Substitutions in a minibinder against a Salinicola DUF1654 protein

The target was a DUF1654 domain-containing protein from Salinicola, possibly a single domain of it, and the starting design was a helical minibinder of 91 residues.

Target sequence: MAKPRKPSSYELLAERVRHQITGANNRGATHVRLERFDTESPADWDRLLEEFETVDYVTVTRTADGEALVSWNPVEAEASM

Starting design: SEEEAEKMVKFMRENLEKILKEFPSLSESDRRFLREIVGRLIPIIRRRIVEKGEEFDYEGVRDFIRKQVETVATSKGGRPIVWASVLSLEN

Modelled complex:
Amino acid sequence: MAKPRKPSSYELLAERVRHQITGANNRGATHVRLERFDTESPADWDRLLEEFETVDYVTVTRTADGEALVSWNPVEAEASM
Amino acid sequence: SEEEAEKMVKFMRENLEKILKEFPSLSESDRRFLREIVGRLIPIIRRRIVEKGEEFDYEGVRDFIRKQVETVATSKGGRPIVWASVLSLEN
């Protein structure tokens, strides 16, 4: 599909988060706790979380600076609409 | 080129609708989510073709879209996985 190229810091963050969500989902979880690494931009982090906050049926709870809980429980997500 | 990008965009929209028909078990809210996802993917790919000169294989793009539809259709956590996948393609 896409040709490989050097990814941006935002792309690397998004890919790391994708891996964490996928792993949690494969374990049967309905949520995952995410932490921003020291090497990751606070601006990229906020941008990524804002994108998830716009998605119906996904809930983001910002638990601390650089920490968030992302949930995809259909019942909980539908309730928060 | 812009012409190449427009052809790709048309291909993506048409193939999304064809692929959605292959998954009759999808709820209407899942179909709406998947249309939104492709709507977000389109400007990303358009920019990469037009501004960055990247080449995208039509079959590869269709396979990517099909994988996202399958992920939503078969997994409780499919929506955030698919969203993150599209965001990881953003510049």
């Amino acid at each position: 599909m896409a040709k490989p190229r050097k990814p941006s810091s935002y792309e690397l963050l998004a890919e790391r988060v994708r891996h964490q969500i996928t792993g949690a989902n494969n374990r049967g979880a309905t949520h995952v706790r995410l932490e921003r690494f020291d090497t990751e931009s606070p601006a990229d982090w906020d941008r990524l979380l804002e994108e998830f906050e716009t998605v119906d049926y996904v809930t983001v709870t910002r638990t601390a600076d650089g920490e968030a809980l992302v949930s995809w429980n259909p019942v909980e997500a539908e309730a928060s609409m | 080129s812009e012409e190449e990008a427009e052809k790709m965009v048309k291909f993506m929209r048409e193939n999304l609708e064809k692929i959605l028909k292959e998954f009759p078990s999808l709820s209407e809210s899942d179909r709406r989510f998947l249309r939104e996802i492709v709507g977000r993917l389109i400007p990303i790919i358009r920019r990469r073709i037009v501004e960055k000169g990247e080449e995208f294989d039509y079959e590869g793009v269709r396979d990517f879209i099909r994988k996202q539809v399958e992920t939503v259709a078969t997994s409780k956590g499919g929506r955030p996985i698919v969203w993150a996948s599209v965001l990881s393609l953003e510049n």

All structures and binding outcomes here were predicted by computation, and none was measured experimentally.

The binder's fourth helix lay across a helical face of the target. Its Pro80 and Ile81 packed around target Ile21, Trp83 and Ala84 against target Phe52, and Leu87 and Ser88 against the target's helices farther along. Binder Arg40 and Glu90 formed salt bridges with target Glu51 and Arg47, respectively, while the end of helix 2 lay near target Arg5.

Every substitution below was in the binder. Each mutant was built on, and compared with, the best design so far, called the reference.

1. The first mutant was Gly60→Glu/Glu90→Met. Gly60, in helix 3, grazed target Met1, and Glu90, in the terminal loop, paired with target Arg47. Binding was expected to decrease relative to the reference. Glu60 still only grazed Met1, while Met90 brushed target Tyr10, Glu11 and Arg47. Losing the salt bridge was a plausible cause, although the substitutions were not separated here.

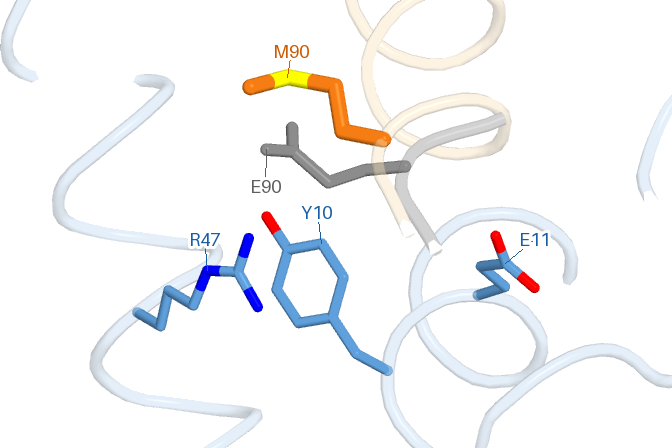
Glu90→Met near target Tyr10, Glu11 and Arg47, with the old side chain in gray, the new one in orange and target residues in blue. The close-ups each come from a single predicted structure, whose polar contacts are dashed; a bond that most other predictions lack is treated as absent in the text.

2. In Arg13→Glu/Lys52→Glu, the old Arg13 in helix 1 had no lasting target contact, and Lys52 in helix 2 sat near the like-charged target Arg5. The predicted verdict was an improved binder, which became the reference. Glu52 formed a salt bridge with Arg5, binder Arg48 now packed on that residue, and Glu13 stayed out of contact. Turning repulsion into attraction probably helped, but a contribution from Glu13 could not be excluded.

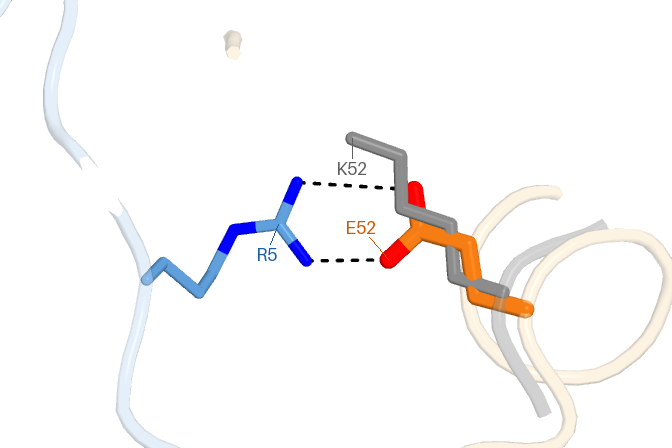
Lys52→Glu beside target Arg5, with the old binder laid onto the new pose.

3. Ser85→Ala/Leu87→Glu changed helix 4, where Ser85 grazed target Arg18 and Leu87 packed on target Glu51. Predicted affinity came out behind the reference. Ala85 remained at the margin. Glu87 hydrogen-bonded to target Tyr10 and packed on the target's Tyr10, Leu48 and Glu51, but brought its negative charge close to Glu51. That repulsion may have outweighed the added contacts.

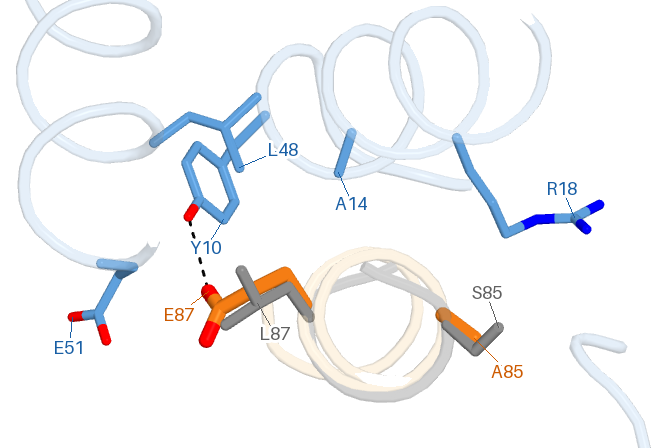
Leu87→Glu and Ser85→Ala with target Tyr10, Ala14, Arg18, Leu48 and Glu51.

4. Asn15→Glu/Ser85→Gln replaced a helix 1 residue with no steady target contact and the serine that grazed target Arg18. Binding was expected to increase, and both substitutions were carried forward. Glu15 of the binder made no steady contact either, whereas the longer Gln85 packed on Arg18. This contact was the visible difference, but the gain could not be assigned to either substitution alone.

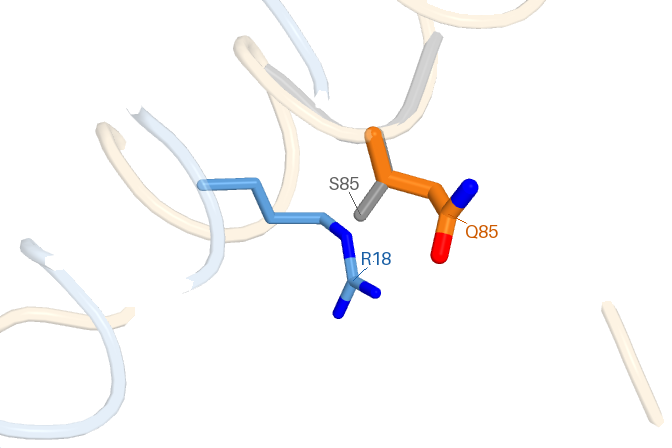
Ser85→Gln beside target Arg18.

5. Glu90→Met was next made alone, at the residue paired with target Arg47. The model's verdict was an impaired binder. Met90 only brushed target Glu11 and Arg47, and the binder's own Arg47 now lay near the like-charged target Arg5. In this background, a neutral side chain apparently did not make up for the lost ion pair.

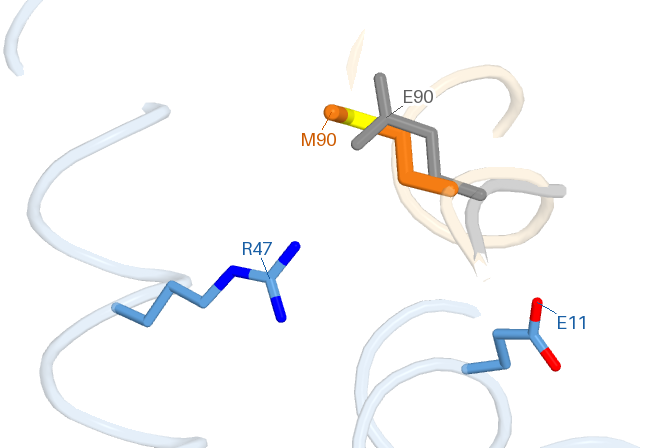
Glu90→Met with target Glu11 and Arg47.

6. Ser88→Asn/Asn91→Arg altered the binder's C-terminal end. Ser88 packed on target Ala14 and Glu15, and Asn91 made a backbone hydrogen bond with target Glu11. Predicted affinity fell far behind the reference. The mutant could not be placed reliably, so no new contacts could be read. Both replacements were larger, and crowding was one possible explanation.

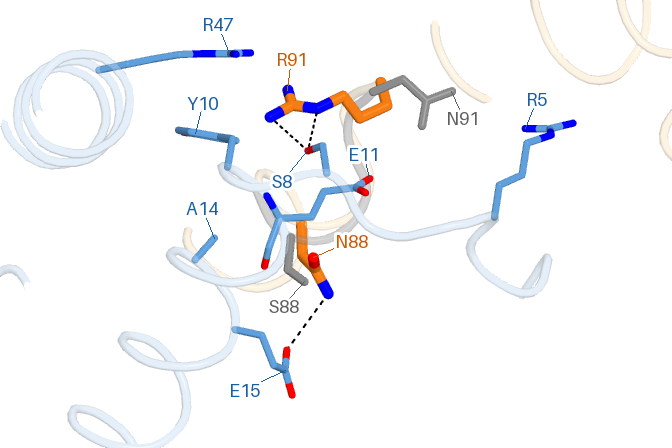
Ser88→Asn and Asn91→Arg near target Tyr10, Glu11, Ala14 and Glu15.

7. Ile81→Val/Leu87→Asn changed two aliphatic residues of helix 4. Ile81 packed on target Ile21, Thr22 and Asn25, and Leu87 on target Glu51. Binding was expected to decrease sharply, and the model found no dependable arrangement of the complex. Valine is shorter than isoleucine, and asparagine is polar and less suited to helices than leucine, so either could have weakened the packing.

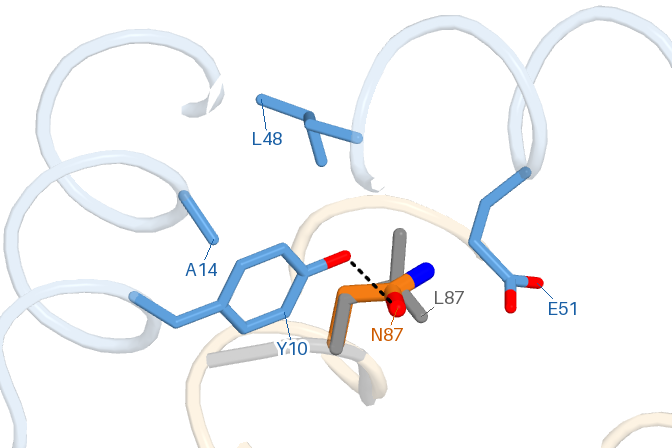
Leu87→Asn with target Tyr10, Ala14, Leu48 and Glu51.

8. Trp83→Phe/Ala84→Lys lay in the middle of helix 4. Trp83 packed on target Glu51, Phe52 and Val55 and hydrogen-bonded to the Glu51 backbone, while Ala84 packed on target Arg18. The predicted verdict was a severely impaired binder, whose position on the target was uncertain. A long, positive lysine beside Arg18 might have caused both crowding and repulsion, though the change in ring could also have contributed.

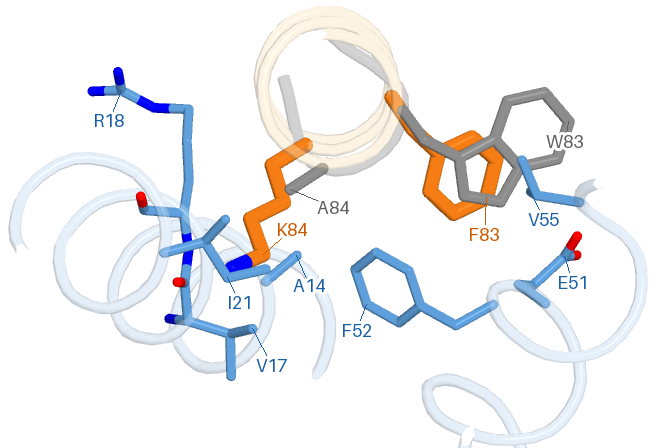
Trp83→Phe and Ala84→Lys near target Arg18, Glu51, Phe52 and Val55, with the mutant laid onto the earlier design's pose.

9. Trp83→Leu changed only the tryptophan that lay against target Glu51, Phe52 and Val55. Predicted affinity came out ahead, and this mutant became the reference. Leu83 kept the packing on Glu51 and Phe52, without the Val55 contact or the hydrogen bond. Since lost contacts could hardly explain a gain, the likelier reason was fit: a smaller hydrophobic side chain may have let the helix settle better.

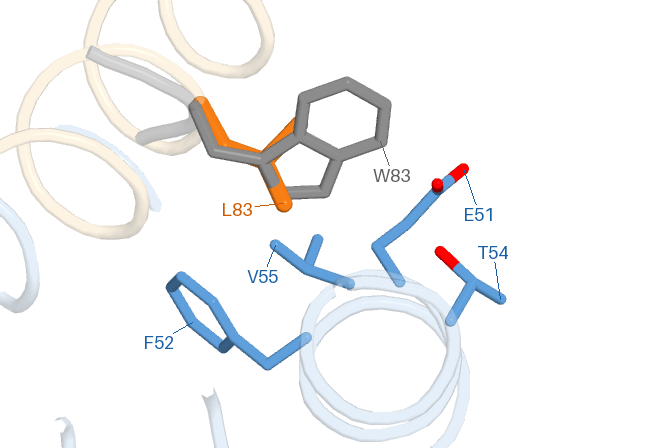
Trp83→Leu with target Glu51, Phe52, Thr54 and Val55.

10. Gly60→Glu/Glu90→Met was repeated on the new reference, in which Gly60 had no steady target contact and Glu90 still paired with target Arg47. Binding was expected to stay level, and the reference was kept. Glu60 remained out of contact, while Met90 made a backbone hydrogen bond with target Glu11. This bond may have offset the lost salt bridge, whose value seemed to depend on the rest of the design.

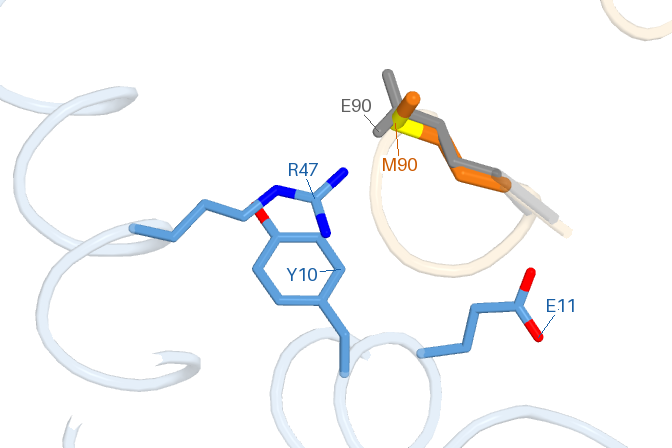
Glu90→Met with target Tyr10, Glu11 and Arg47.

11. Gly60→Glu/Gln85→Ser replaced the non-contacting glycine and the glutamine packed on target Arg18. The model's verdict was an equivalent binder, so neither substitution was retained. Glu60 grazed target Met1, and Ser85 only brushed Arg18. The glutamine's packing therefore looked dispensable here, which cautioned against crediting it with the predicted gain of mutant 4.

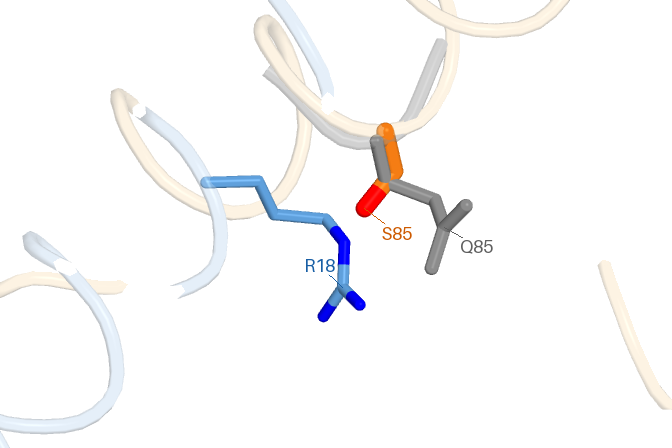
Gln85→Ser beside target Arg18.

12. Ile37→Met/Gly60→Glu changed residues in helices 2 and 3, neither in steady contact with the target. Predicted affinity came out even with the reference, which stayed in place. Met37 remained out of contact, Glu60 grazed target Met1, and binder Leu87 gained packing on target Tyr10. These peripheral changes apparently counted for little.

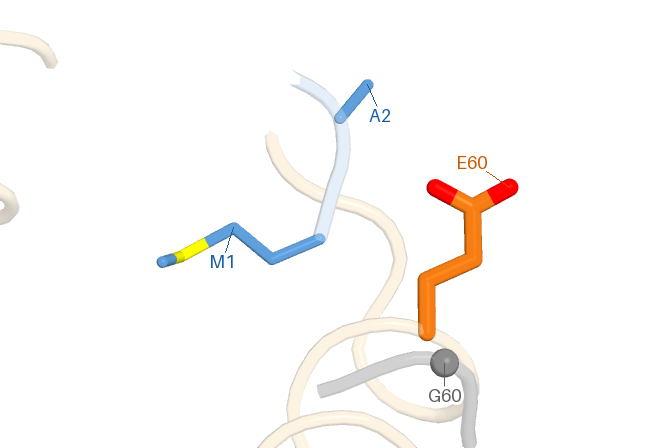
Gly60→Glu near target Met1 and Ala2.

13. Gln85→Gly removed the side chain that packed on target Arg18. Binding was expected to stay about level, and Gln85 was kept. Gly85 made only a glancing contact with Arg18. Together with mutant 11, this suggested that position 85 carried little of the interface, even tolerating a residue that usually destabilizes helices.

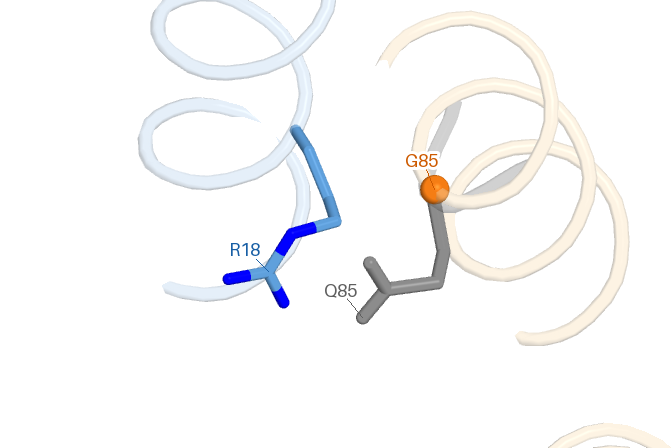
Gln85→Gly beside target Arg18.

14. Arg79→Phe lay at the start of helix 4, where the arginine packed on target Val55 and Tyr57 and hydrogen-bonded to the backbone of target Asp56. The predicted verdict was a greatly impaired binder. Phe79 preserved the packing but lost the hydrogen bond. This target loop probably needed a polar partner as well as a surface to rest on, and a phenyl ring supplied only the latter.

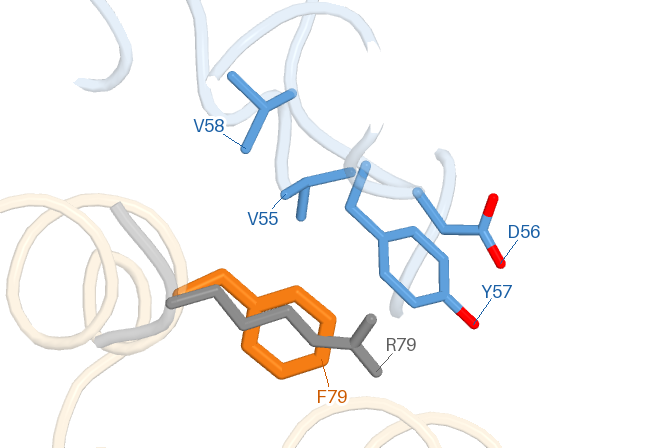
Arg79→Phe with target Val55, Asp56, Tyr57 and Val58.

15. Gly60→Glu was made alone, at a site without steady target contact. Predicted affinity came out even, and the reference was unchanged. Glu60 at most grazed target Met1. Its apparent neutrality made Glu90→Met the likelier source of the decline in mutant 1.

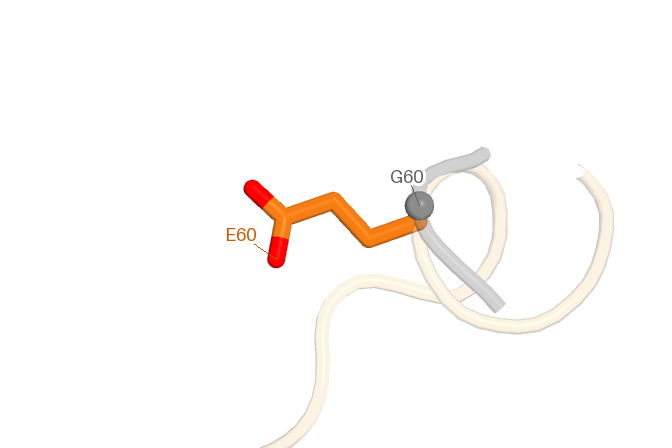
Gly60→Glu, with no target residue close enough to be drawn.

16. Leu83→Phe replaced the leucine packed on target Glu51 and Phe52. Binding was expected to decrease relative to the reference. Phe83 kept those contacts and reached target Val55, but binder Arg79 lost its packing on Val55, and binder Pro80 its packing on Phe52. The ring seemed to gain contact at its neighbors' expense, consistent with leucine also having outranked tryptophan.

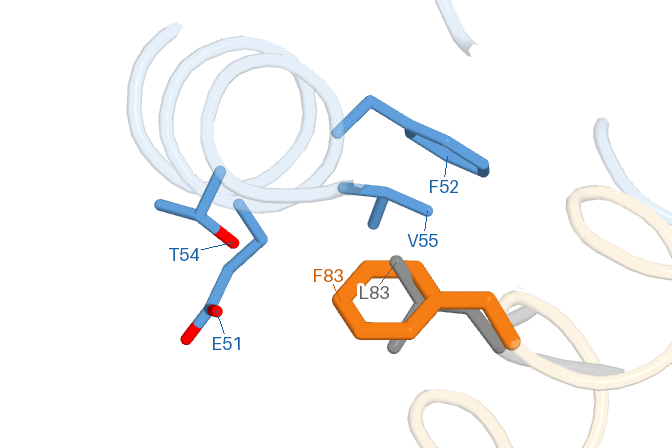
Leu83→Phe with target Glu51, Phe52, Thr54 and Val55.

The best design overall was mutant 9, which carried Arg13→Glu/Asn15→Glu/Lys52→Glu/Trp83→Leu/Ser85→Gln. It was predicted to bind far better than the starting design, and its interface was modelled with confidence.

Final design: SEEEAEKMVKFMEEELEKILKEFPSLSESDRRFLREIVGRLIPIIRRRIVEEGEEFDYEGVRDFIRKQVETVATSKGGRPIVLAQVLSLEN

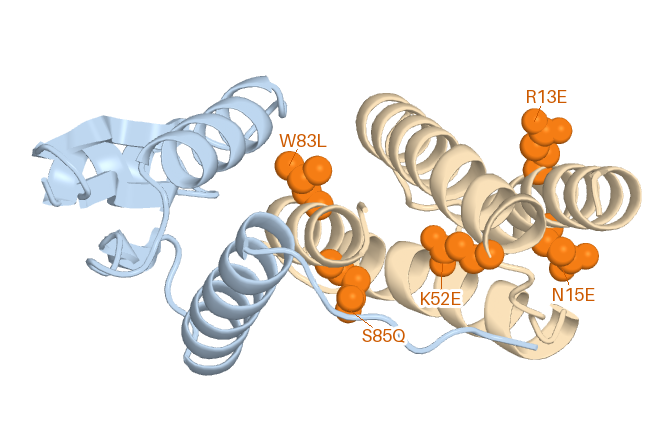
The whole final complex, with the target in pale blue, the binder in pale orange and the side chains that differ from the start as orange spheres.

The predictions favored a binder whose fourth helix carried the interface through close fit. The clearest preferences were Arg79, able both to pack on the target's loop and to hydrogen-bond to its Asp56 backbone, and Leu83, hydrophobic but less bulky than an aromatic residue. Pro80, never varied, packed on target Ile21, Phe52, Val58 and Trp72. Paired substitutions suggested, less firmly, keeping aliphatic Ile81 and Leu87, small Ala84 and Ser88, and the terminal Asn91.

Around this core, the predictions favored complementary charge: binder Glu52 facing target Arg5 and, depending on the background, Glu90 facing target Arg47. Binder positions 37, 60 and 85 tolerated the replacements made in the final background. The changes to avoid were phenylalanine at 79, aromatic rings at 83 and, more tentatively, a long positive side chain at 84 or an acidic one at 87.